# Substitutions in an antibody against an ArnR1-like winged helix-turn-helix protein

The target was an ArnR1-like winged helix-turn-helix domain-containing protein, possibly a single domain of it. An antibody Fv was modelled against a site spanning its helices and neighbouring strands and loops.

Target sequence: MEILIDILKAVAEGKEKPTHIMYRANLSWIRLKKQLNFLLNQELLLEISVDNGTIYKMTPKGKEVLEYFKRLEGELYNKKTKTLPTEVYAHYK

Starting antibody: VH: QVQLQESGAGLVKPSETLSLTCGVAGGSISSGDWSWIRQPPGKGLEWIGEIFGLGSRYYNPSLKSRVTISVDTSKSQFSLKLSSVTAADTAVYYCARADISRSDYEYRDYWGQGTLVTVSS VL: DIQMTQSPSILSASVGDRVTITCRASQSIDNGLAWYQQKPGKAPTLVIYDASKLQSGVPSRFSGTESGTEFTLTISSLQPDDFATYYCQQLYGPPFTFGQGTKLEIK

This is the structural model for those sequences.
């Protein structure tokens, strides 16, 4: 779970090349490829063919999943209680 | 138990496209990591690129946009195309499989026998 | 790209000798290194993976060690079948570069 979110965060930061995602998410090449394949199958990422390889971009679903996780993460590590916004539920629908 | 066999033209003219096919027996092509590696006569080995699953392709930047690797699951084959060849592309071309189930690293446990492709006018 | 510097380029030795071949990576690759053996006219065959693990069917006289970015293949008592060219390959990340090779020749 954390590995998948780390990949989504890397892509959200603009890491599009798989080697850049690998280093940013601190993954081995095989683990990255397996996780990317999972994220593609779940339609959280898109795979785009370019001149000499492949790049990855977020889908709308991927952005929603990352946004939900960031809000949950904020609630877990913030001792000042914040209520999750109602629109988080709307995005997951 | 996996068996790999390269096939294709052994002679290619300069500026044309080198095209090779690797037949895969004894395993599922959709579940492996499949690569091309070449060796110029009397020289060392160079990783060309690989294809993972059904479509994720990763290429050696030194070959830039000249490389295309593809898979045909119905024929249990994967292929290499190298465009705009020169004499420097003369080499023995190997197809290989990486085992991705036992290690975090893609060591090549199965290799084809190799096929020489000569680029000559 | 991760560069692999392999030495020596040619190693002359006799049957029964202990020989070592070295590869140095230009950066940390953890244990992501393989050693291959290649005989003339044949495809490479895997000898060592994960820097130190012996591939099935490879004689126990072969071993691999690592220290930092330096990796060593050792043959403890050289046999006639061991005269070949040896390559290291880093497997940490693409492009998966090979060392230049070491030709192990009979003295």

All structures and binding effects were predicted by computation, and none was measured. Numbering is sequential along each chain rather than by an antibody scheme. H: and L: mark heavy- and light-chain residues, and target residues have no prefix.

In the starting model, H:D33, H:E50 and H:E106 formed salt bridges with K33, while H:Y58, L:P94 and L:F96 surrounded W29 on the same helix. CDR-H2 also reached the strand residues E47, T54 and Y56. Each trial was built on and compared with the best design so far, called the template.

## Trial 1: H:Y58K

H:Y58, in CDR-H2, lay against P18, W29 and K33 and hydrogen-bonded to Y56. Lysine in its place was expected to reduce affinity, so the template stayed. The variant could not be placed reliably, but a flexible, charged chain probably stood in poorly for a broad ring.

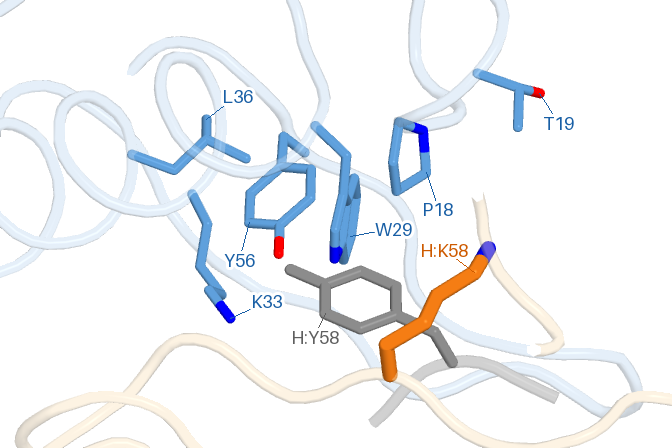
H:Y58K near P18, W29, K33 and Y56, with the old side chain gray, the new one orange and target residues blue. Here and below, any dashes link polar atoms that lie close in one sampled model; the description keeps to bonds found in a majority of the models.

## Trial 2: H:D104W + L:F96W

H:D104 in CDR-H3 formed a salt bridge with R31, and L:F96 in CDR-L3 touched W29. The predicted effect of the tryptophans was negative, and neither was kept. No dependable binding geometry emerged. Lost charge pairing or crowding could have been responsible, and the substitutions were not tested separately.

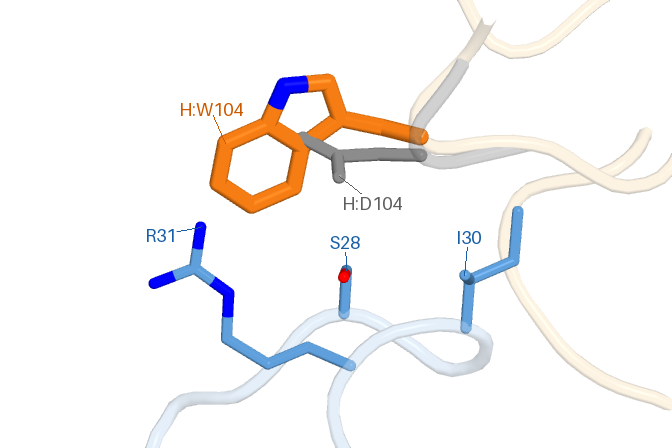
H:D104W with S28, I30 and R31.

## Trial 3: H:F52Y + H:G55R

In CDR-H2, H:F52 rested on K33 and N37, while H:G55 only grazed E47. The pair was expected to enhance affinity and entered the template.

H:Y52 kept the old contacts and added K34, while H:R55 lay against L40 and hydrogen-bonded to N41. Elsewhere, H:D104 met S28 and H:E106 lost its hydrogen bond to W29. Wider coverage of the helix may have helped, though neither substitution could be credited alone.

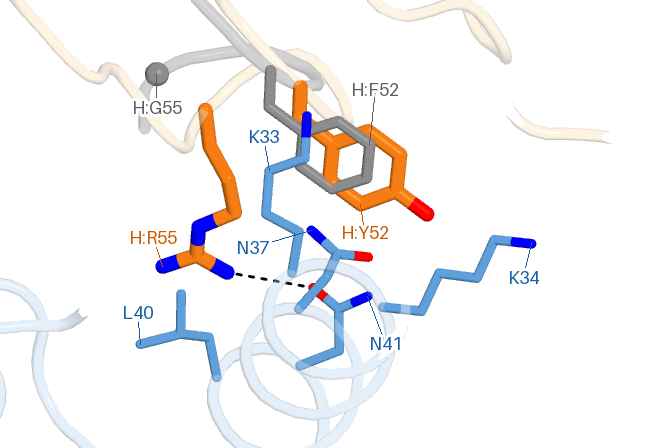
H:F52Y + H:G55R with K33, K34, N37, L40 and N41.

## Trial 4: H:Y58N

Asparagine replaced the tyrosine that sat beside P18 and W29. The predicted effect was negative, and tyrosine stayed. H:N58 touched only W29. H:Y52 left K34 for W29 and Y56, and H:R55 reached E47, but these adjustments apparently could not make up for the missing ring.

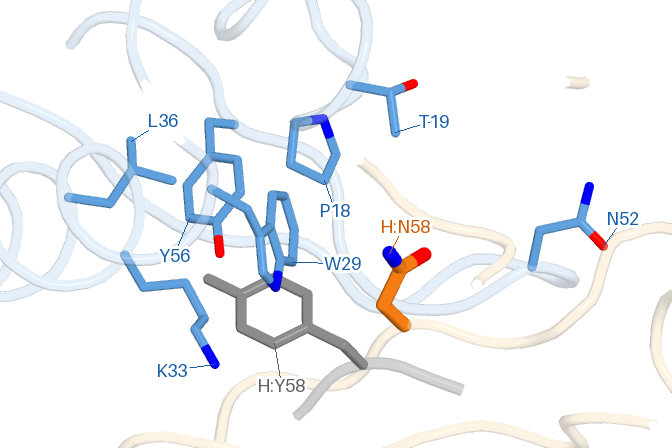
H:Y58N with P18, T19, W29, K33 and Y56.

## Trial 5: H:D33W + H:E106M

H:D33 in CDR-H1 and H:E106 in CDR-H3 both formed salt bridges with K33, and H:E106 also touched I30. Replacing them was expected to reduce affinity greatly, so both were retained. The model gave no trustworthy arrangement. Stripping acidic partners from K33 was a plausible cause, as was the bulk of tryptophan.

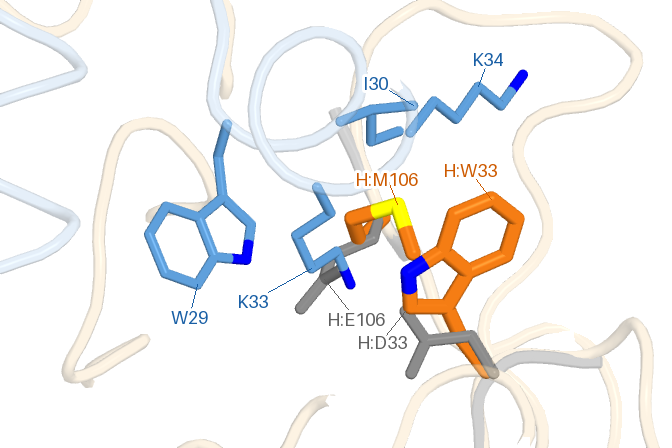
H:D33W + H:E106M laid onto the earlier design's pose, with W29, I30, K33 and K34.

## Trial 6: L:Y92H

L:Y92 in CDR-L3 made only glancing contact with M22 and W29. Histidine left predicted affinity essentially unchanged and was not adopted. It settled against Y23, suggesting that this peripheral position could accommodate either ring.

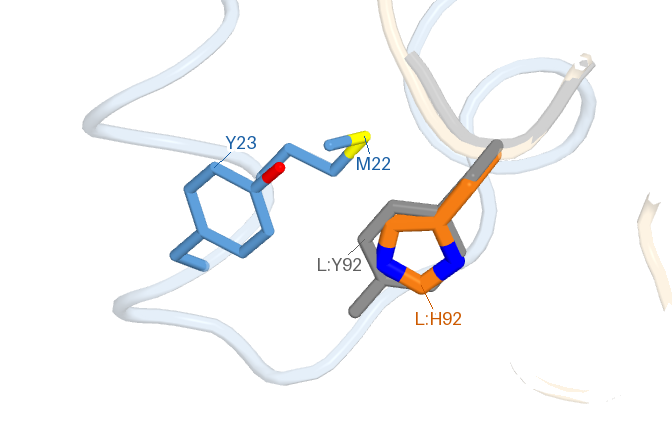
L:Y92H with M22 and Y23.

## Trial 7: H:G53N

H:G53 in CDR-H2 just brushed N37. The predicted effect of asparagine was positive, and it was carried forward. H:N53 likewise only skimmed N37, so its own contacts did not explain the gain. H:E106 recovered its hydrogen bond to W29, which could indicate an indirect effect.

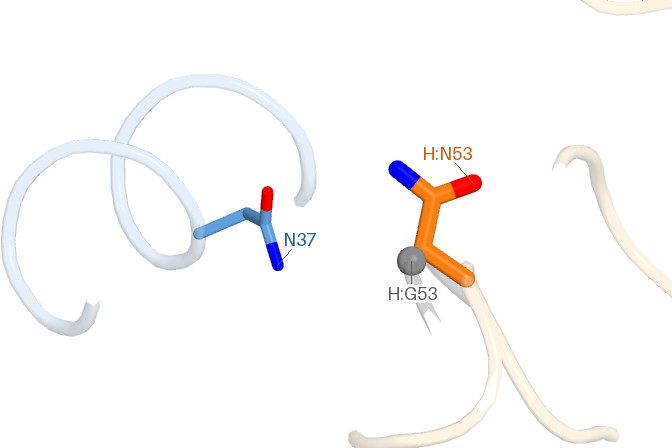
H:G53N with N37.

## Trial 8: L:P94I

L:P94 in CDR-L3 sat against T19 and W29. Isoleucine was expected to reduce affinity sharply and was discarded.

L:I94 touched the same residues, but H:Y52 lost K34 and H:R55 lost L40 and N41, while H:Y59 and L:Y92 gained contacts. Proline restricts the backbone, so replacing it may have altered the loop and the seating of the whole antibody.

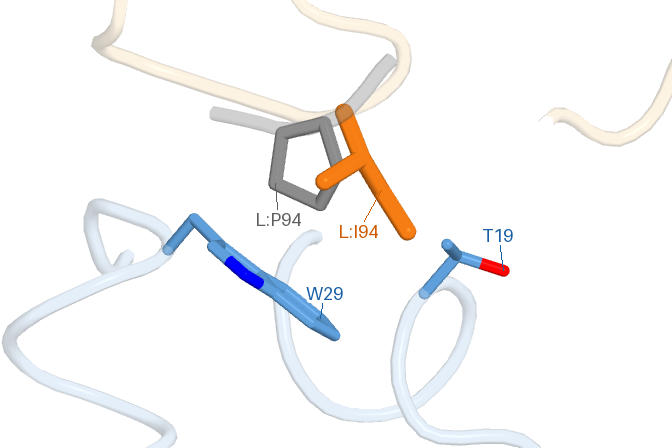
L:P94I with T19 and W29, the old binder laid onto the new pose.

## Trial 9: H:Y52F + H:E106Q

H:Y52 lay along K33, K34 and N37. H:E106 hydrogen-bonded to W29, touched I30 and formed a salt bridge with K33. The predicted effect was strongly negative, and the template stood.

H:F52 retained only K33. H:Q106 still touched I30, but lost the bond to W29 and offered K33 a hydrogen bond in place of the salt bridge. Losing the charge probably mattered, although the missing tyrosine hydroxyl could also have contributed.

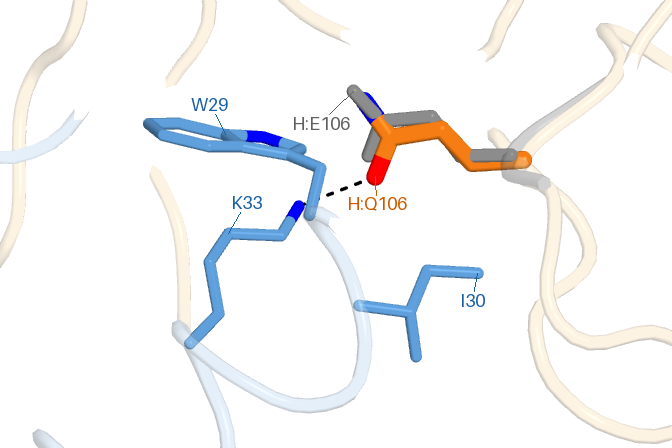
H:E106Q with W29, I30 and K33.

## Trial 10: H:R57T

H:R57 in CDR-H2 hydrogen-bonded through its backbone to T54. Threonine was expected to enhance affinity greatly and joined the template.

H:T57 bonded to T54 more extensively, including backbone to backbone and through its side chain. H:Y52 exchanged K34 for W29 and a hydrogen bond to Y56, while H:Y58 gave up K33 and Y56. H:N53 gained a hydrogen bond to the K33 backbone. Threonine favors extended conformations, which may have helped the loop pair with the target strand.

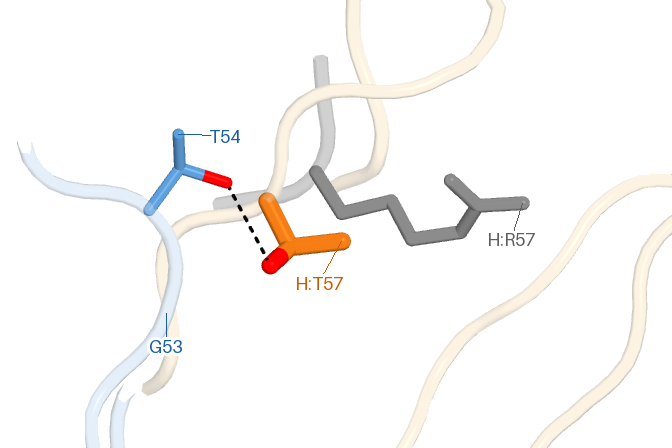
H:R57T with G53 and T54.

## Trial 11: H:R55A

H:R55 now hydrogen-bonded to N37 and N41 and leaned on L40 and E47. The predicted effect of alanine was about neutral, and arginine remained. H:A55 scarcely reached E47 and T54. Arginine's contacts therefore seemed to bring little net benefit here, perhaps because ordering and desolvating a long, charged side chain has a cost.

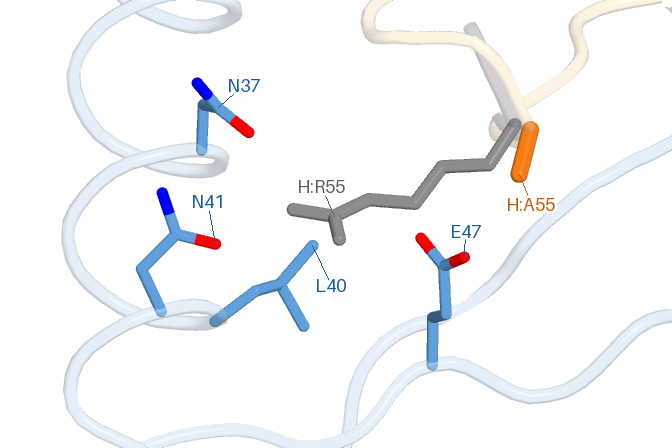
H:R55A with N37, L40, N41 and E47.

## Trial 12: H:Y52W

H:Y52 rested against W29 and K33 and hydrogen-bonded to Y56. Tryptophan had a strongly negative predicted effect and was dropped. It kept the packing but not the bond to Y56, and H:N53, H:R55 and H:S56 also lost contacts. The larger ring, lacking a hydroxyl, probably unsettled the loop.

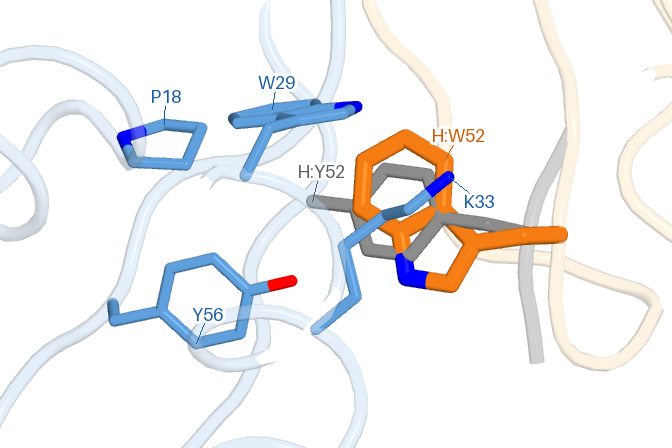
H:Y52W with P18, W29, K33 and Y56.

## Trial 13: H:S56V

H:S56 in CDR-H2 hydrogen-bonded to E47 and Y56 and touched T54. Valine was expected to reduce affinity severely, so serine stayed. The variant's placement was uncertain, but a branched, nonpolar side chain could not supply those hydrogen bonds and may have been too wide.

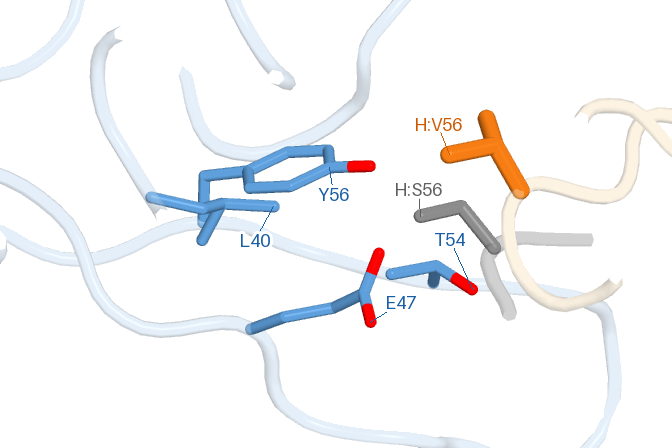
H:S56V with L40, E47, T54 and Y56.

## Trial 14: H:Y58N

This substitution recurred on the newer template, where H:Y58 covered P18, T19 and W29. Its predicted effect was strongly negative, and it was rejected. H:N58 reached only W29, while H:R55 lost L40 and N41 and H:S56 lost T54. The tyrosine no longer bonded to Y56 in this template, which pointed to ring packing as its main contribution.

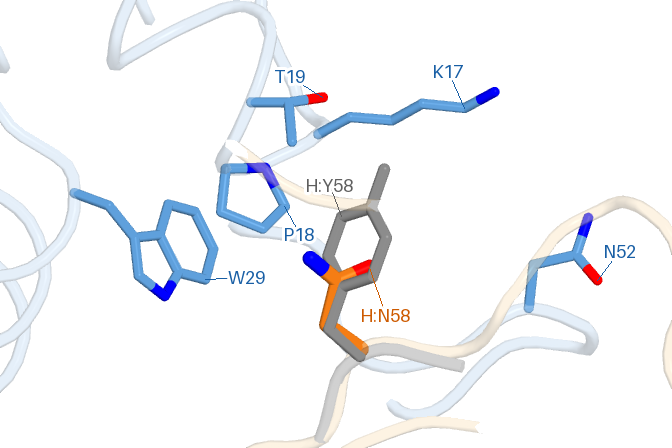
H:Y58N with K17, P18, T19, W29 and N52.

## Trial 15: H:Y52R

Arginine replaced the tyrosine that contacted W29, K33 and Y56. It was expected to reduce affinity by a wide margin and was not kept. No reliable complex was obtained. As with tryptophan, the fit of the phenol was presumably lost, and a positive charge near K33 may have added repulsion.

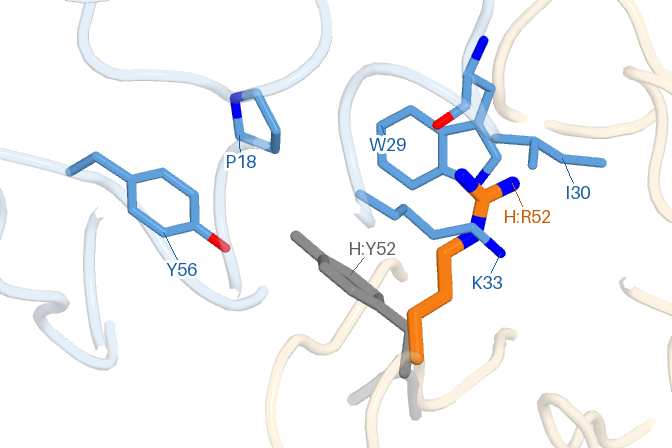
H:Y52R laid onto the earlier design's pose, with P18, W29, I30, K33 and Y56.

## The final design: H:F52Y + H:G53N + H:G55R + H:R57T

The best design overall came from trial 10, with all its substitutions in CDR-H2. Together they were expected to enhance affinity greatly over the start, and the interface was modelled with confidence.

Final antibody: VH: QVQLQESGAGLVKPSETLSLTCGVAGGSISSGDWSWIRQPPGKGLEWIGEIYNLRSTYYNPSLKSRVTISVDTSKSQFSLKLSSVTAADTAVYYCARADISRSDYEYRDYWGQGTLVTVSS VL: DIQMTQSPSILSASVGDRVTITCRASQSIDNGLAWYQQKPGKAPTLVIYDASKLQSGVPSRFSGTESGTEFTLTISSLQPDDFATYYCQQLYGPPFTFGQGTKLEIK

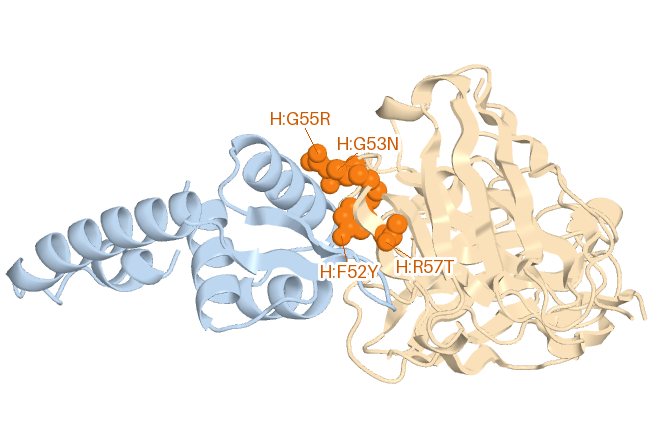
The final complex, with the target pale blue, the antibody pale orange and the side chains that differ from the start as orange spheres.

## What this target wants from a binder

The predictions favored a binder that enclosed W29 and K33. Around W29, they preferred the aromatic ring of H:Y58 and the proline at L:P94. Around K33, they favored keeping the acidic cluster of H:D33, H:E50 and H:E106, although H:E50 was never varied and the others changed only in pairs of substitutions. H:Y52 linked this region to Y56 through its ring and hydroxyl.

Along the strands, the models favored small hydroxyl-bearing side chains: H:S56 facing E47 and Y56, and H:T57 paired with T54. Asparagine was preferred to glycine at H:53, while H:55 tolerated alanine and L:92 tolerated histidine.

The predictions argued against tryptophan or arginine at H:52, valine at H:56, isoleucine at L:94, removing the ring at H:58, and combinations that took negative charge away from K33.